A phenylalanine on a loop, flanked by helices bearing both hydrophobic and charged side chains, marks this site on the tellurite resistance TerB family protein from an unclassified Cyanobium.

Target sequence: MTPAEAFAAIPLAAVCCDSNFGREEAHSLKEQLVRRSPYRSMTPLAFGERIEGLLHLFRRDHWQELIRQAIPVFTSTQQELAYGLAVQLVLCDREVKPAEATFLTPLGNELSLPPGRTAQIQEVLALLQRDVLIGETVA

Starting minibinder, 78 residues: SEEEEEEEEEEEELLRELKDLFREILAGVGGDREKFEKTKEKFLEKAKDLVKENNLSKETYLAIYFKIEAIFEEAFRN

In silico complex, binder last:
Amino acid sequence: MTPAEAFAAIPLAAVCCDSNFGREEAHSLKEQLVRRSPYRSMTPLAFGERIEGLLHLFRRDHWQELIRQAIPVFTSTQQELAYGLAVQLVLCDREVKPAEATFLTPLGNELSLPPGRTAQIQEVLALLQRDVLIGETVA
Amino acid sequence: SEEEEEEEEEEEELLRELKDLFREILAGVGGDREKFEKTKEKFLEKAKDLVKENNLSKETYLAIYFKIEAIFEEAFRN
């Protein structure tokens, strides 16, 4: 697995763990990855082939096993980005509580992030998902 | 495993059928991106239904999704 494939596996697992067949989550994953190096320099077909390969691996193995194998390749900064992208994808469907127990907490336990960093990342990204209309975001 | 190989074969067969139909309809859209996007959405919903009907995994649906997306984006890149 290349470093690019290993990194993409983390936010891709967030999409796979959701019980919904959400096109929105898959689209968001693509948008977030392809704006960044090294995915930015890939053709659409090359990017798609790499994600498909990861999905075939996830079909065979539980996501935690694949992520655990991938994590040693990454710096702390790369792990923070991967976690942030995963949180963004969970927030796409606005159902954070179920995903915390099944995905975000286990993922955070696999990563080597500074104390409190996972909570900081979740808080900021949740803030950025609020609607502009007052009252819809206060509940 | 044999189950994973069977699912991969079913995925490729579904994808082949969807790509051919998708390509035919896209040729009829005449480069109108908005119509193209709506057609793509319809195919992705059909793909989701077919995956469910055949008891295939979410991973299989997502693999088809990313393949269709890649074909769509490549077509409009040129």

All structures and binding effects here are predicted by computer, with none measured at the bench. Each mutant is compared with the working design, initially the starting binder, and its edits are dropped unless stated otherwise.

The first mutant changes binder Glu11 to Trp in helix 1, Glu41 to Tyr in helix 2 and Thr60 to Glu in helix 3. Glu11 bonds with target His56 and Arg59, Glu41 with target Arg23, and Thr60 with target Arg59. The edits are expected to reduce affinity greatly. Glu60 gains a salt bridge to Arg59, but the aromatic replacements give up two, probably a poor exchange.

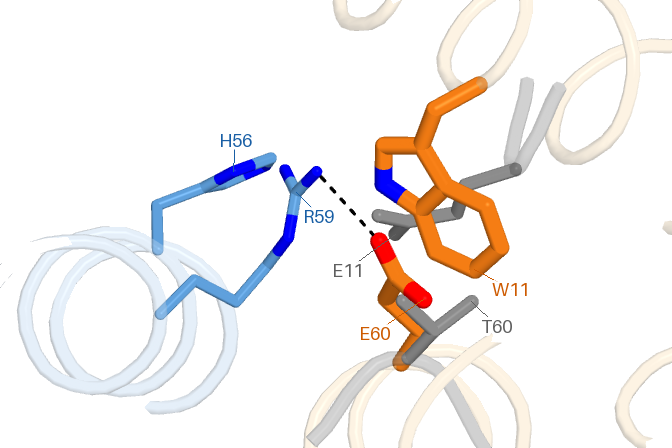
Glu11 to Trp and Thr60 to Glu near target His56 and Arg59, with old side chains gray, new ones orange and target residues blue. Only one of the repeated predictions is pictured each time, with dashes for its possible hydrogen bonds; only those that persist from model to model count as bonds in the text.

Glu8 to Lys, Glu11 to Gln and Glu41 to Gln replace three acids paired with target Arg59 or Arg23. Binding is predicted to diminish sharply. Both glutamines hydrogen-bond to the arginines, while Lys8 only brushes target His56, suggesting that these basic partners favor negative charge over polarity alone.

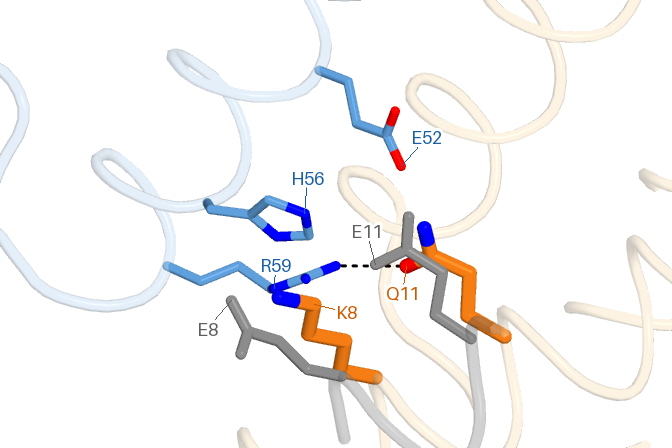
Glu11 to Gln and Glu8 to Lys near target Glu52, His56 and Arg59.

Glu7 to Tyr and Glu11 to Met alter two helix 1 contacts with target Arg59, while Ile71 to Glu changes a helix 3 residue grazing target Leu45. A large reduction in affinity is expected. Glu71 rests against Leu45, but Tyr7 and Met11 find no lasting partner, so looser contact around Arg59 may be responsible.

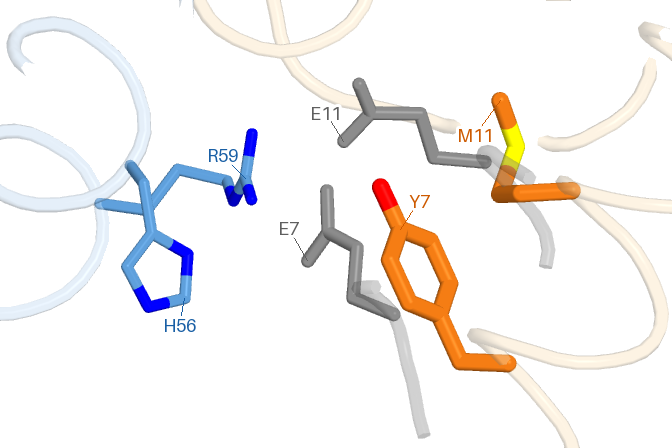
Glu11 to Met and Glu7 to Tyr beside target His56 and Arg59.

The next mutant combines Glu8 to Asp with Phe66 to Tyr and Lys67 to Tyr in helix 3. Glu8 pairs with target Arg59 and Lys67 with target Glu52, while Phe66 sits among target Ala26, Phe47, Ile51 and Leu55. This combination is predicted to boost binding and becomes the working design. Tyr66 keeps the ring's contacts and adds a hydrogen bond to the Ala26 backbone. Asp8 retains its salt bridge, Tyr67 lets go of Glu52, and binder Glu12 engages target His56 and Arg59. Satisfying a backbone group without losing packing plausibly helps, although no edit is tested alone.

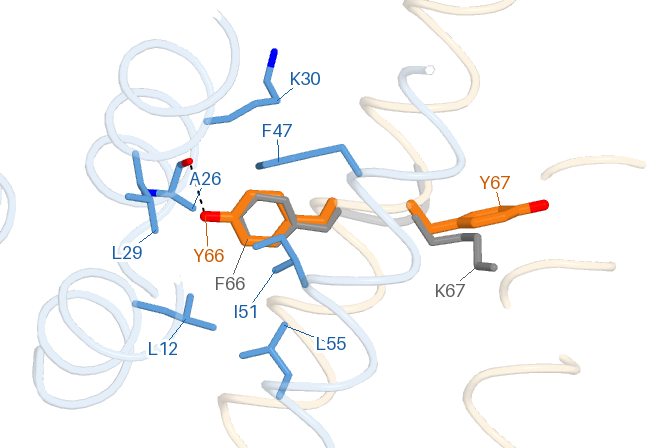
Phe66 to Tyr and Lys67 to Tyr with target Ala26, Phe47, Ile51 and Leu55.

Leu15 to Gly removes a helix 1 side chain skimming target Glu52. With it come Glu74 to Asp and Arg77 to Gln near the binder's C terminus, where Glu74 grazes target Pro44 and Arg77 leans on it. The mutant is expected to reduce affinity. Gly15 loses contact, and the other two scarcely reach Pro44. Glycine may also destabilize its helix.

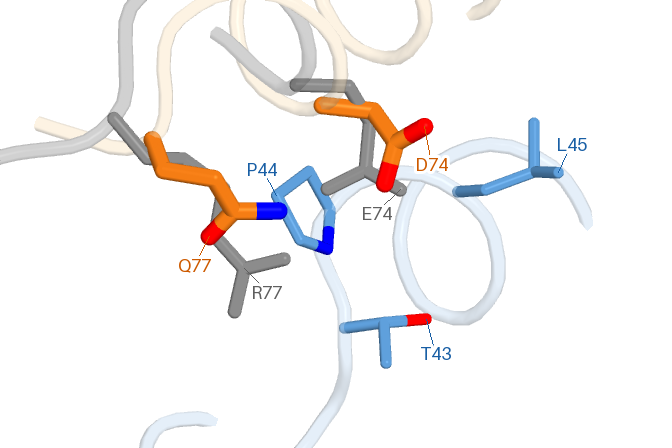
Glu74 to Asp and Arg77 to Gln near target Thr43, Pro44 and Leu45.

Leu44 to Ala and Glu45 to Tyr in helix 2 accompany Tyr61 to Asn in helix 3. All three original residues contact target Arg23, and Tyr61 also meets the target's loop phenylalanine, Phe21. Diminished binding is predicted. Of these contacts, only a faint touch between Asn61 and Phe21 survives, so lost packing and charge pairing probably both contribute.

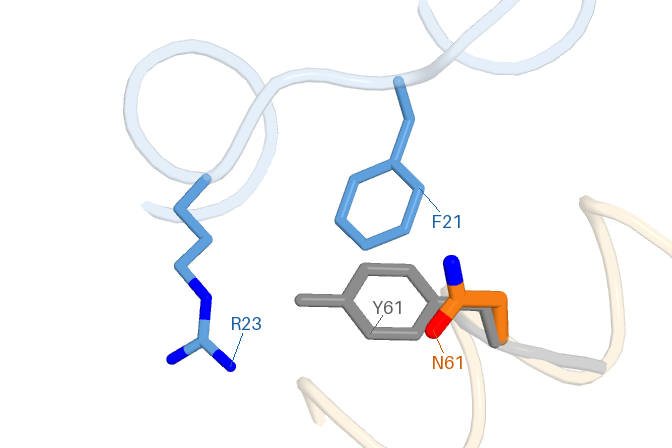
Tyr61 to Asn beside target Phe21 and Arg23.

Lys52 to Phe, Ala63 to Phe and Tyr66 to Ile come together. Lys52, in helix 2, lies against target Phe21, Ala63 grazes target Glu52 and Leu55, and Tyr66 bonds to target Ala26. The set is predicted to diminish binding severely. Phe63 gains packing, but Phe52 disengages and Ile66 retains only target Phe47 and Ile51. Isoleucine, lacking both ring and hydroxyl, seems unable to span this pocket.

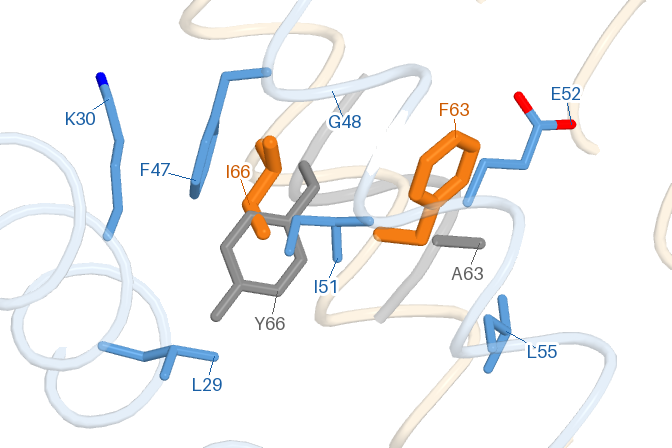
Tyr66 to Ile and Ala63 to Phe among target Phe47, Ile51, Glu52 and Leu55.

Along helix 3, Tyr61 to Arg replaces the ring against target Phe21 and Arg23, while Ala70 to Pro and Glu74 to Tyr alter a close and a glancing contact with target Leu45. Much reduced affinity is expected. Arg61 and Tyr74 hold no partner, and Pro70 shifts to target Pro44. Proline probably distorts the helix, and Arg23 may repel the new arginine.

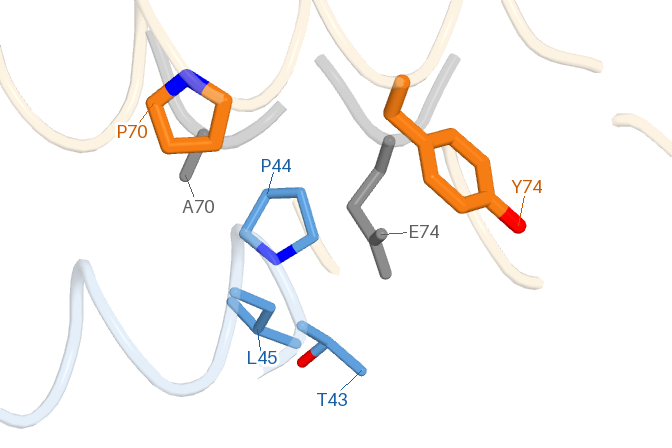
Ala70 to Pro and Glu74 to Tyr near target Thr43, Pro44 and Leu45.

Another mutant carries Val51 to Ala, Lys58 to Arg and Tyr65 to Lys. Val51, in helix 2, touches target Phe21, and Tyr65 covers target Arg23, Ala26 and His27. Lys58, early in helix 3, hydrogen-bonds to the backbone of target Val15, Asp18 and Asn20. These edits are expected to reduce affinity drastically. No reliable bound arrangement emerges, so contacts cannot explain the loss.

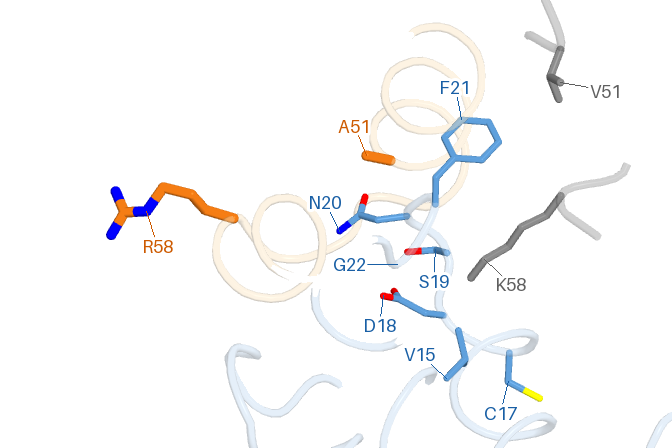
Lys58 to Arg and Val51 to Ala, laid onto the working design's pose near target Val15, Asp18, Asn20 and Phe21.

Leu15 to Gly and Tyr67 to Phe change residues with only marginal contacts, while Leu62 to Glu replaces a helix 3 side chain nestled against target Val15, Cys16 and Leu55. Binding is predicted to diminish steeply. The binder's placement is uncertain, though burying an acid on that hydrophobic patch would plausibly be costly.

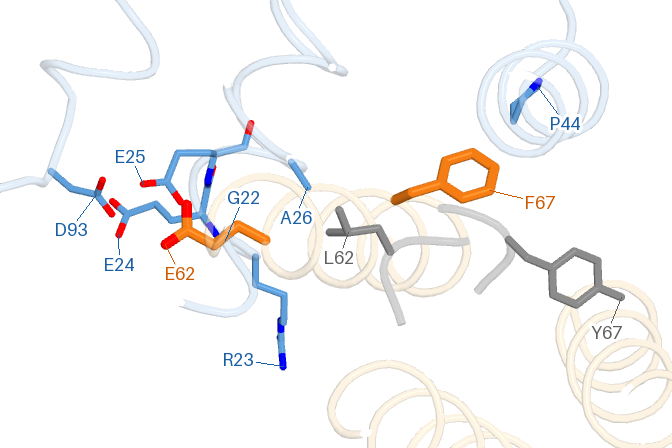
Leu62 to Glu and Tyr67 to Phe, overlaid on the working design's pose with target Arg23, Ala26 and Pro44.

Ser57 to Trp, Glu59 to Trp and Leu62 to Val cluster around the start of helix 3. The loop residue Ser57 touches target Arg59, Glu59 spans target Cys16, Leu55, Phe58 and Arg59, and Leu62 covers the patch at target Val15. The mutant is expected to reduce affinity substantially. Both tryptophans find packing, but Val62 leaves target Val15 and Cys16, which Trp59 now contacts. Added bulk apparently cannot replace the original fit.

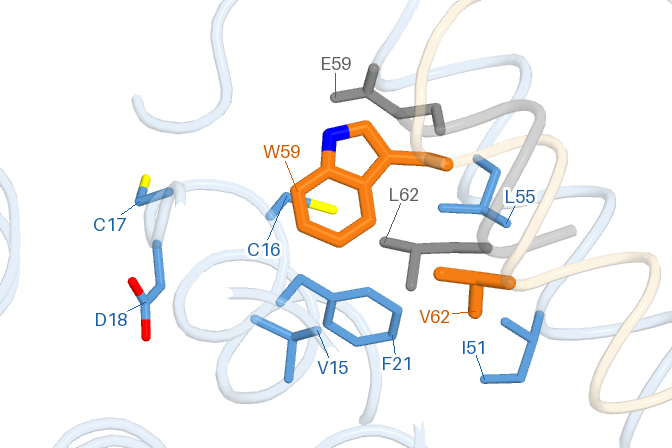
Glu59 to Trp and Leu62 to Val among target Val15, Cys16, Phe21 and Leu55.

Lys58 to Pro, Glu59 to Thr and Glu74 to Asp affect, respectively, the three bonds to the target backbone, the contacts around target Leu55 and a light touch near target Leu45. Greatly diminished binding is predicted. Asp74 settles against Leu45, but Thr59 keeps only Leu55 and Pro58 merely touches target Ser19. Proline's inability to donate hydrogen bonds is a likely factor.

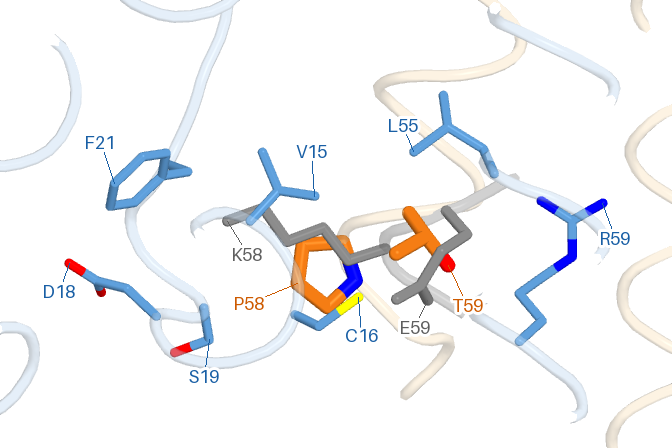
Lys58 to Pro and Glu59 to Thr near target Val15, Asp18, Ser19 and Leu55.

Leu44 to Asp changes a neighbor of target Arg23, while Lys48 to Phe and Lys58 to Leu replace two lysines lying against target Phe21. Together they are expected to reduce affinity markedly. Asp44 gains a salt bridge, Phe48 hardly reaches Phe21, and Leu58 preserves packing without the backbone bonds. This suggests that Lys58 needs its ammonium tip as well as its hydrocarbon stem.

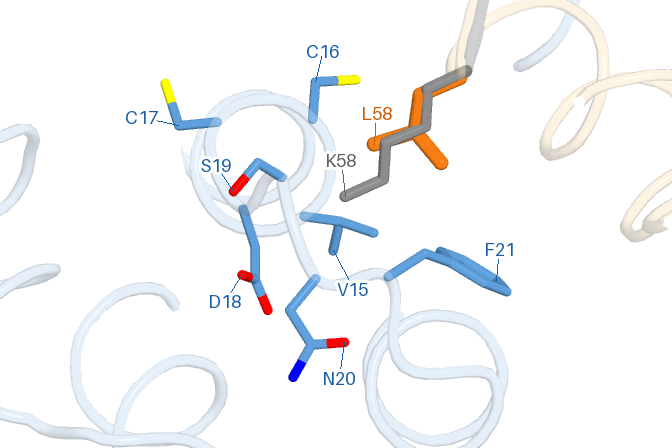
Lys58 to Leu beside target Val15, Cys16, Asp18, Asn20 and Phe21.

Glu41 to Gln and Leu44 to Gln alter two partners of target Arg23, and Lys58 to Arg exchanges the cation bonded to the target backbone. The result is a predicted reduction in affinity. Both glutamines disengage, and Arg58 hydrogen-bonds only to target Asp18. Its flat guanidinium may fit the backbone oxygens less well than lysine's compact tip, though the lost Arg23 contacts could also matter.

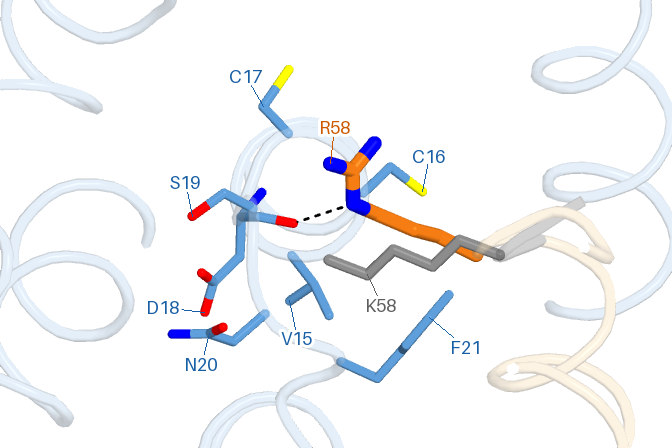
Lys58 to Arg beside target Val15, Asp18, Asn20 and Phe21.

Phe43 to Ile, at a helix 2 position without lasting target contact, joins Glu59 to Ser and Ala63 to Thr. Glu59 lies across target Cys16, Leu55, Phe58 and Arg59, whereas Ala63 just reaches target Glu52 and Leu55. The mutant is expected to enhance affinity and becomes the working design. Ser59 keeps Leu55 and makes a backbone hydrogen bond with Arg59, while Thr63 bonds to Arg59 and rests against Glu52. Small polar residues seem to suit this surface, although Ile43 could contribute indirectly.

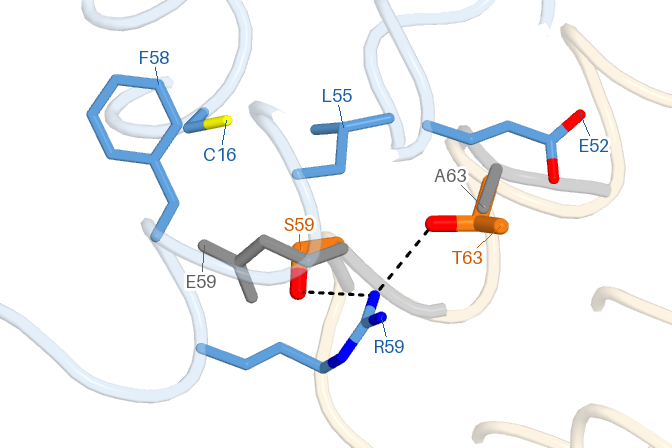
Glu59 to Ser and Ala63 to Thr near target Glu52, Leu55 and Arg59.

Val51 to Ile and Lys58 to Glu change residues touching target Phe21, and Tyr67 to Arg changes one touching target Glu52. Binding is predicted to diminish. Arg67 forms a salt bridge with Glu52, but Ile51 loses contact and Glu58 makes none of lysine's backbone bonds. A carboxylate is presumably a poor partner for carbonyl oxygens.

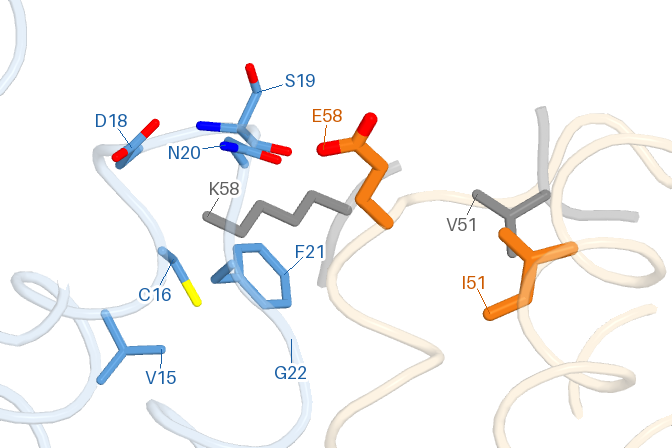
Lys58 to Glu and Val51 to Ile near target Asp18, Ser19, Asn20 and Phe21.

Tyr61 to Phe, Ala70 to Trp and Arg77 to Ile modify contacts with target Phe21, Leu45 and Pro44, respectively. The edits are expected to reduce affinity heavily. Phe61 keeps Phe21 and Trp70 touches both Pro44 and Leu45, but Ile77 detaches and binder Tyr66 loses target Phe47. The large indole may prop helix 3 away from the surface.

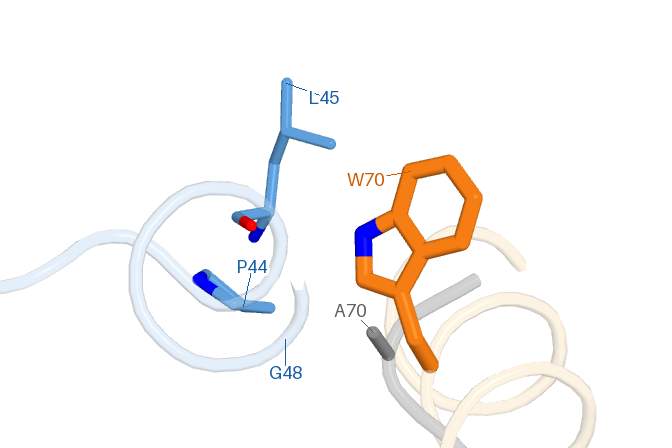
Ala70 to Trp beside target Pro44, Leu45 and Gly48.

Lys58 to Arg and Tyr66 to Arg replace two side chains bonded to the target backbone, while Ile71 to Leu alters a faint contact with target Leu45. This mutant is predicted to diminish binding strongly. Its complex cannot be modelled with confidence, so poor accommodation of arginine in the largely hydrophobic Tyr66 pocket remains a conjecture.

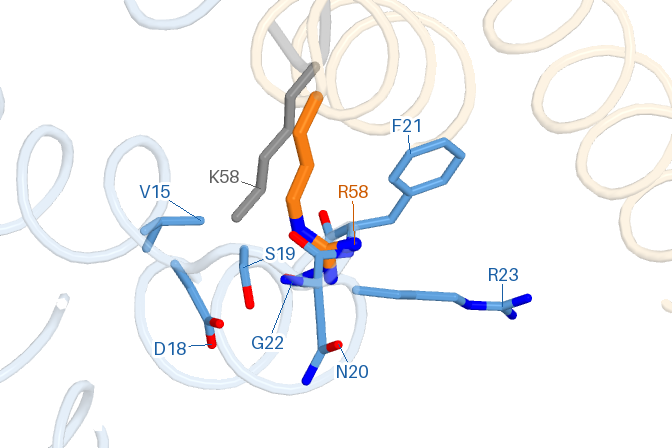
Lys58 to Arg, superimposed on the working design's pose near target Val15, Asp18, Asn20 and Phe21.

The best design overall carries Glu8 to Asp, Phe43 to Ile, Glu59 to Ser, Ala63 to Thr, Phe66 to Tyr and Lys67 to Tyr. Together these are expected to enhance affinity greatly over the starting binder.

Final sequence: SEEEEEEDEEEEELLRELKDLFREILAGVGGDREKFEKTKEKILEKAKDLVKENNLSKSTYLTIYYYIEAIFEEAFRN

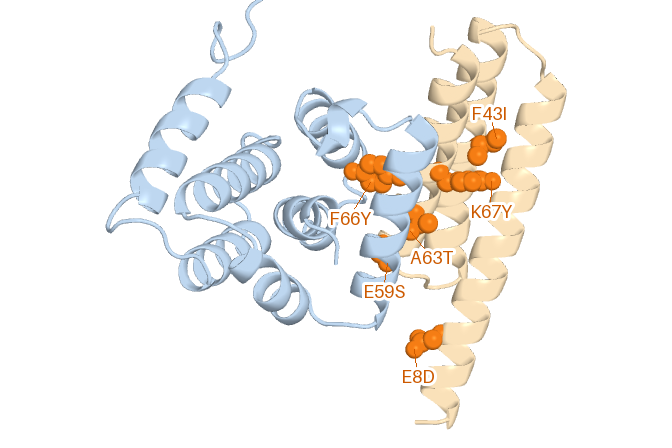
The final complex, with the target pale blue, the binder pale orange and side chains that differ from the start as orange spheres.

The predictions favor an interface carried by binder helix 3, though grouped edits leave each preference an inference. They point to lysine at 58 for the backbone of target Val15, Asp18 and Asn20, leucine at 62 for target Val15, Cys16 and Leu55, and tyrosine at 66 to fill the pocket and bond to target Ala26. Small polar residues at 59 and 63 suit target Arg59, rings at 61 and 65 cover target Phe21 and Arg23, and alanine at 70 fits against target Leu45. The other helices supply acids for target Arg23 and Arg59, along with packing around Phe21. The predictions disfavor stripping away those acids, placing charge at 62 or 66, putting proline in helix 3, adding bulk at 70, or trading the backbone bonds of binder Lys58 for a salt bridge elsewhere.